Reading a minibinder interface, edit by edit

The target is a DNA-binding response regulator of the OmpR family, from Streptosporangiales.

Target sequence: MRVLIVEDEAALADIVAEGLRDEGIAADVAYDTDSGTMLATTHKYDVIVLDRDTPALGYEDTRRRLAASRARLLVVAAPGDLETSPGADAYLTKPFTYPELIERVRALGTGGGHRVGL

Starting minibinder: MFFFSRKNDDDERERIEERKREIKRLLRRFWRDKTEKIESHDDGGEEREKLEIFWSLIKEFSELFRRLKSGENLSDFEKELDRIYRKLKRLYR

This is the structural model for those sequences.
Amino acid sequence: MRVLIVEDEAALADIVAEGLRDEGIAADVAYDTDSGTMLATTHKYDVIVLDRDTPALGYEDTRRRLAASRARLLVVAAPGDLETSPGADAYLTKPFTYPELIERVRALGTGGGHRVGL
Amino acid sequence: MFFFSRKNDDDERERIEERKREIKRLLRRFWRDKTEKIESHDDGGEEREKLEIFWSLIKEFSELFRRLKSGENLSDFEKELDRIYRKLKRLYR
């Protein structure tokens, strides 16, 4: 399973990526939406973790650009921002714990673009 | 004399990078090791408060590196790293 982290808080991005790698999950980091969309279109990811607060173009445009990939989308947001973050496959609220992230990523990665039972 | 200025800056940057790696390592270990038992439905106990403090330290740490890129004084940077480190060590207690 390969995951892309799109997160402009560099320390958070690195910590999340290292946490996934500690679980044997390959992880790449993009610190802005332009880098994230470029990586998503040039590599295959099973899950994209997008922080809702990553700026520049707003959520819907970023979601559309990432939707060009087959990856499942996990949006991370402050509780008050969930209603303005439609169209993701799953959500986490900040602050989140290590097991919350790992469990959500694994759940999405199991179904991420692969057909079960075929 | 100018050699000393350039050499001192390189040594100071290397020390800062090592300290940065150490703090990042500790933040990751806290998140992995100490949040394992905290559930999202936890009603604001001491463990949840530690998660909130941890989250604020991540933000402080990230902001500090933005300031460094803008040419901020390196001695102020080390002082702020030490403050973050001390707060982080208290979370481990």

Every structure and effect described here comes from computation, not measurement.

We begin with K24R+W31E, both in the binder's first helix. K24 forms a salt bridge with target D14, while W31 lies against target I15, V16, F96, T97, Y98 and L101 and hydrogen-bonds to the F96 backbone. The result is a large predicted loss, so the starting design remains the parent, our best so far. The variant cannot be placed reliably on the target. A charge in such hydrophobic surroundings is the likely trouble, though the edits are not separated.

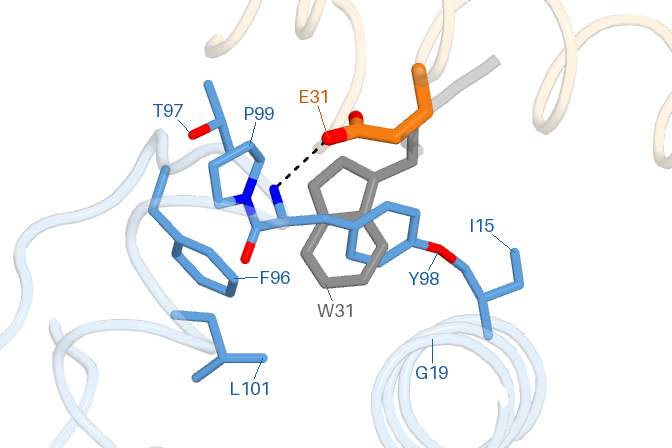
W31E near target I15, F96, Y98 and L101, with the old side chain gray, the new one orange and target residues blue. The close-ups each come from a single predicted structure, whose polar contacts are dashed; the text goes by what most predictions agree on, which may be fewer bonds.

W31F+R32K changes the same tryptophan and its neighbor, which pairs with target D22 and rests on Y98. Predicted binding is essentially unchanged, and the parent stays. F31 keeps most of the ring contacts but loses V16 and the hydrogen bond, while K32 keeps both partners. Elsewhere, binder E36 gains target P99 as binder R28 and I38 lose contacts, so small effects may cancel.

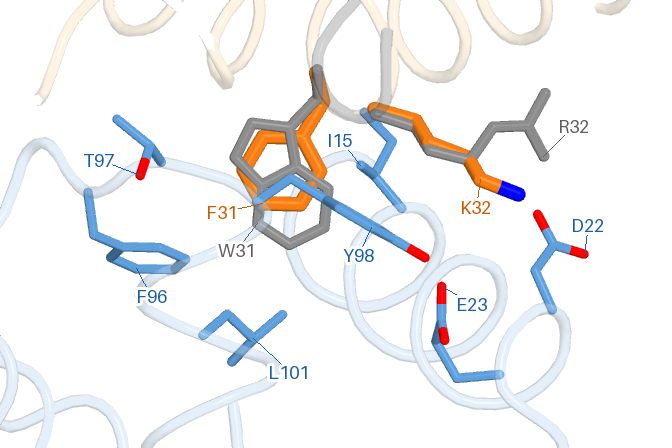
W31F+R32K with target I15, D22, F96, Y98 and L101.

In R32K+I58E, the lysine swap is joined by an edit in the second helix, where I58 touches target A11, L12 and I15. This variant is predicted to weaken binding and is dropped. K32 preserves the arginine's contacts. E58 hydrogen-bonds to the L12 backbone, but gives up A11 and I15 and sits near the target's negative E9. Lost hydrophobic contact and repulsion probably outweigh the new bond.

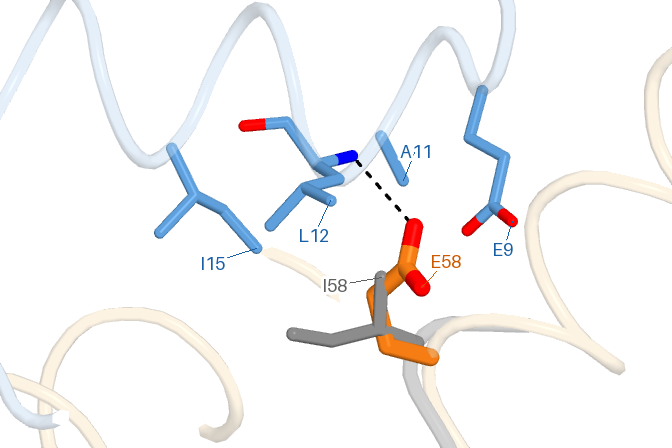
I58E with target E9, A11, L12 and I15.

Now take K24E+W55F. K24 supplies the bridge to target D14, and W55 sits against target L12, K94, P95 and F96. We get a predicted gain, and this becomes the parent. F55 keeps the same partners, and binder L51 now reaches target F96. E24 makes no lasting contact, and binder R28 loses its bridges to target E18 and D22. The smaller ring may let the helix settle better, but neither edit can be credited alone.

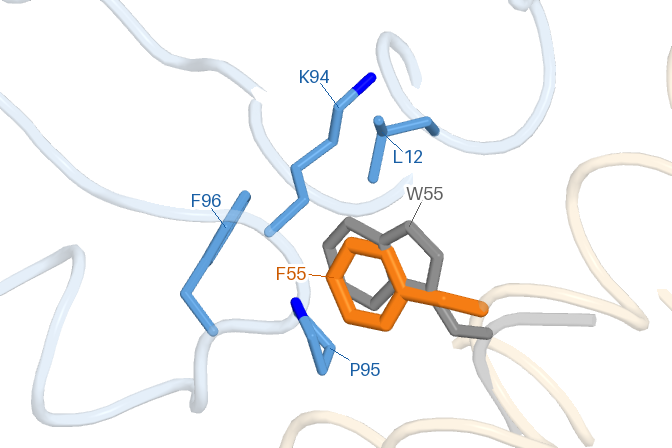
W55F with target L12, K94, P95 and F96.

On this parent comes W31F by itself, replacing the tryptophan that spans target I15, V16, F96 through Y98 and L101. Predicted binding is improved, and the edit is carried forward. F31 again gives up V16 and the backbone hydrogen bond, which suggests that the fit of the ring matters more than that bond. The earlier neutral result could reflect either the accompanying R32K or the different parent.

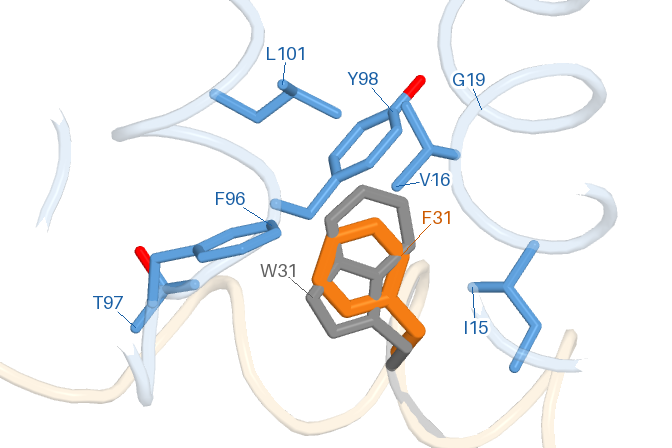
W31F with target I15, V16, F96, T97, Y98 and L101.

F61M replaces a second-helix ring that leans on target A11. Predicted binding holds level, and we keep F61. The methionine only grazes A11, and a contact between binder K59 and target E9 disappears. Close contact at position 61 seems to contribute little.

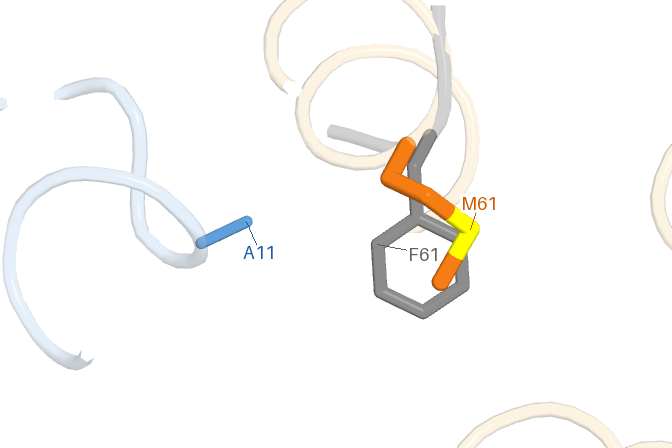
F61M beside target A11.

M1S+E36P combines the binder's first residue, which has no persistent target contact, with a first-helix glutamate touching target P99. This is expected to be a stronger binder, and both edits enter the parent. S1 stays out of the interface, while P36 touches Y98 as well as P99. Proline often disrupts helices, but here its nonpolar ring may suit the two target rings. That is plausible, although P36 is not tested alone.

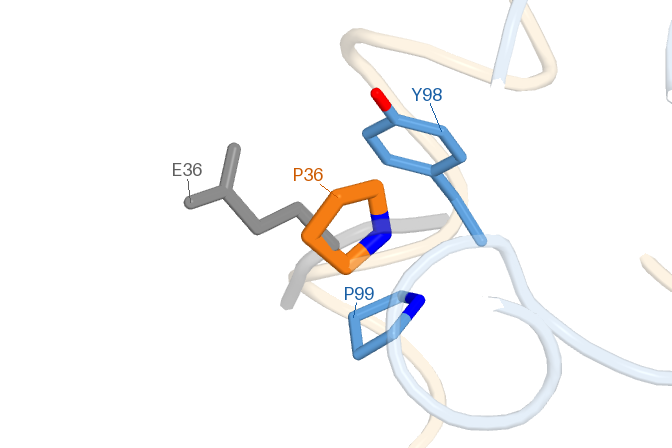
E36P with target Y98 and P99.

Next is R28F+K59R. In the parent, R28 lies along target E18 and K59 along target E9. There is no clear predicted change, and neither edit is kept. F28 touches I15, E18 and G19, and R59 forms a salt bridge with E9 but approaches the target's positive K94. Repulsion might offset the additions, or they may simply be worth little.

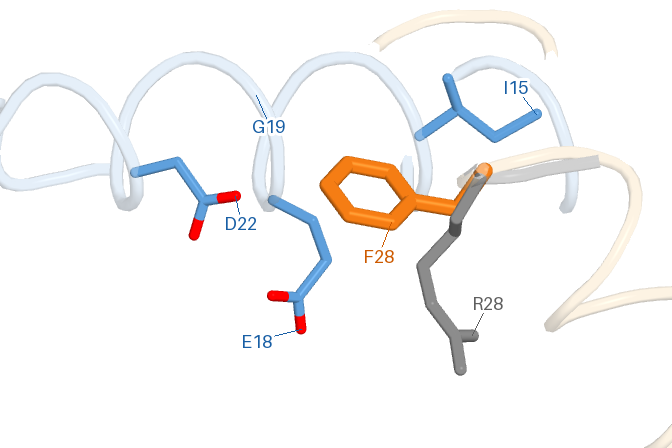
R28F with target I15, E18, G19 and D22.

L27I+E52V alters a leucine on target I15 and a glutamate on target P95. Predicted binding stays about the same, as does the parent. Both new residues keep those partners. Binder R28 regains its bridge to target E18, and binder F54 takes over from I58 against target I15. This looks like an even exchange of contacts.

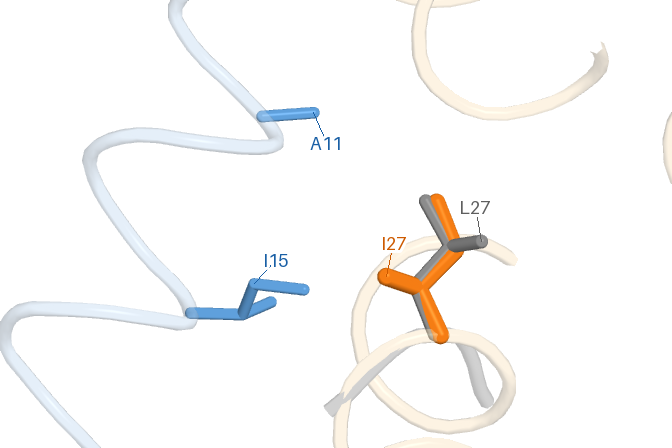
L27I with target A11 and I15.

R32K+K59R swaps two positive residues, the first touching target D22 and Y98, the second target E9. The pair brings neither a predicted gain nor a loss and is set aside. K32 holds the D22 bridge, and R59 adds one to E9. Surface salt bridges compete with water, which may explain the small return.

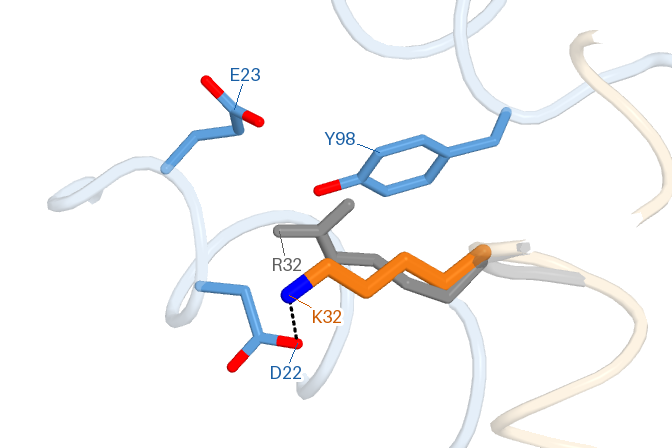
R32K with target D22, E23 and Y98.

With R32K+R48L, that edit beside target D22 and Y98 accompanies one at R48, a second-helix residue that just brushes target P95 and E100. Predicted binding is again unchanged, so the parent stands. K32 retains its partners and L48 only skims P95, suggesting that position 48 is peripheral.

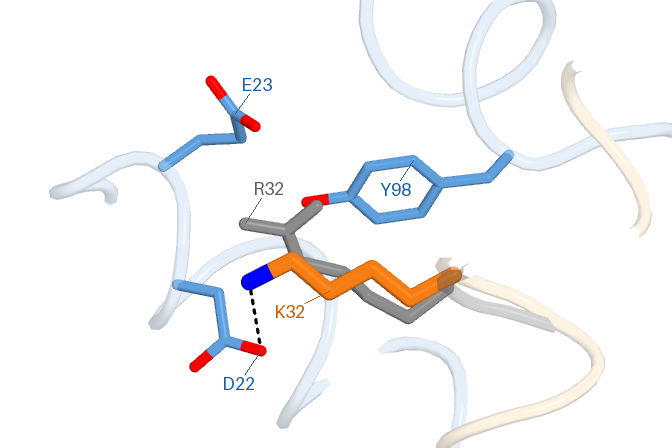
R32K, from R32K+R48L, with target D22, E23 and Y98.

L27F puts a ring in place of the leucine touching target I15. It is expected to bind about as well as the parent and is not adopted. F27 contacts target A11 instead, and binder F54 again replaces I58 against I15. These hydrophobic residues apparently share the job of covering I15 in more than one way.

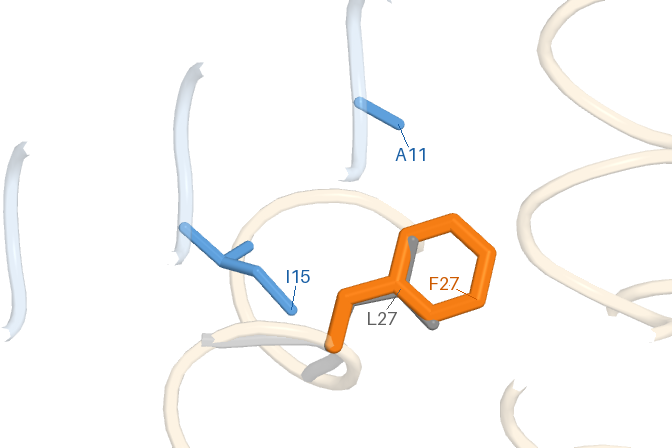
L27F with target A11 and I15.

Consider F31Y+T35S. F31 rests among target I15, F96, T97, Y98 and L101, while T35 touches T97 and hydrogen-bonds to the Y98 backbone. Predicted binding is sharply reduced, and the variant is discarded. Y31 gains a hydrogen bond to the T97 backbone but loses L101. S35 keeps the threonine's contacts, and binder R48 gains a bridge to target E100. A hydroxyl at the ring tip may fit this hydrophobic site poorly, though the methyl lost at position 35 could also matter.

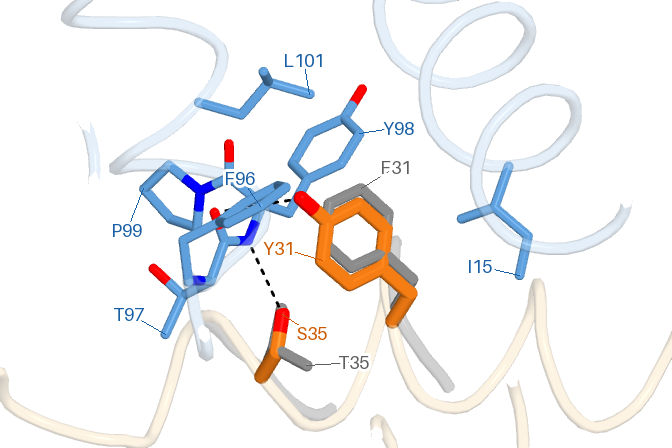
F31Y+T35S with target I15, F96, T97, Y98, P99 and L101.

E39F+R48Y places aromatic rings at E39, which has no regular target contact, and R48, which lightly touches target P95 and E100. Predicted binding hardly moves, and we retain the parent. F39 reaches P99 and E100, Y48 lies on P95, and binder S62 gains a hydrogen bond to the target's A10 backbone. The contacts do not explain why this brings no benefit.

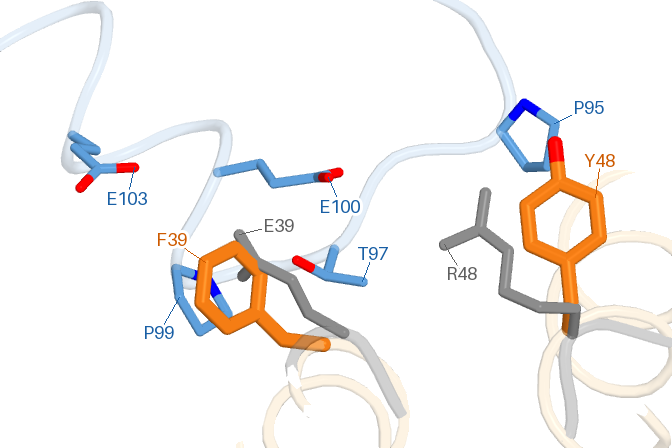
E39F+R48Y with target P95, T97, P99, E100 and E103.

E52K+F65Y reverses the charge of the glutamate on target P95 and adds a hydroxyl to a ring with no sustained target contact. The predicted effect is neutral, and neither edit goes forward. K52 still touches P95, and Y65 stays clear. The proline contact probably needs only the side chain's carbon atoms, whatever its charge.

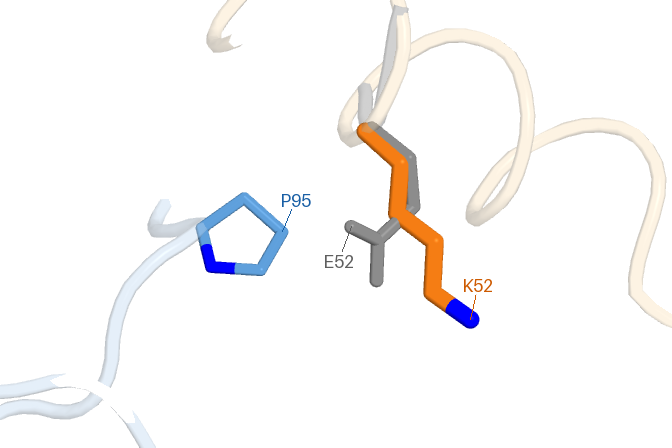
E52K beside target P95.

F31K+K59R changes the ring set among target I15, F96 through Y98 and L101, along with the lysine on target E9. It is predicted to weaken binding greatly, and the parent is unaltered. No dependable bound arrangement emerges. Since R59 appears in earlier neutral variants, the likely cause is a charge replacing the hydrophobic ring at position 31.

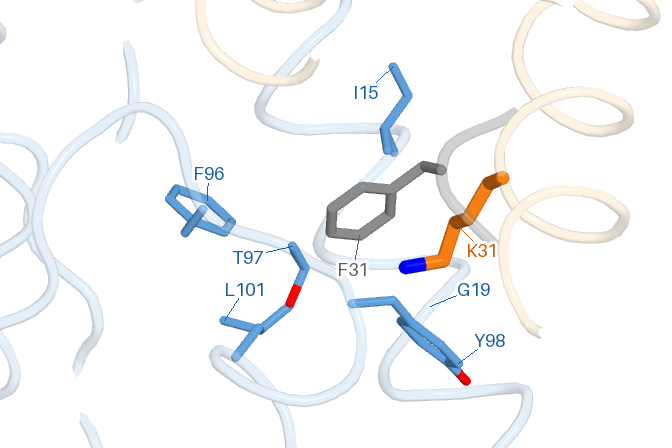
F31K laid onto the parent's pose, with target I15, F96, Y98 and L101.

The best design overall is therefore M1S+K24E+W31F+E36P+W55F, a large predicted gain over the start, with a confidently modelled interface.

Final minibinder: SFFFSRKNDDDERERIEERKREIERLLRRFFRDKTPKIESHDDGGEEREKLEIFFSLIKEFSELFRRLKSGENLSDFEKELDRIYRKLKRLYR

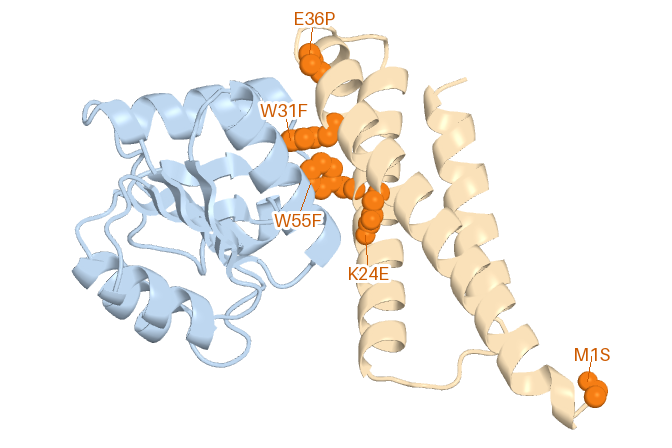
The final complex, with the target pale blue, the binder pale orange and side chains that differ from the start as orange spheres.

So what does this target want? The predictions favor hydrophobic coverage of its helical A11, L12 and I15 and of the stretch from P95 to L101. Binder position 31 is central: phenylalanine does best, tryptophan is workable, and the variants with glutamate, lysine or tyrosine all show large predicted losses, though each carries a second edit. The favored design also has phenylalanine at 55 against target L12 and K94 through F96, with hydrophobic L51 and I58 nearby. Its T35 and S62 hydrogen-bond to the target backbone, P36 meets target Y98 and P99, and either arginine or lysine at 32 pairs with target D22.

Binder positions 27, 28, 39, 48, 52, 59 and 61 tolerate the changes tried, but extra rings and salt bridges there bring no clear predicted gain. The predictions argue for avoiding charge at 31 and an acid at 58 near target E9, and against trading hydrophobic fit for an additional hydrogen bond.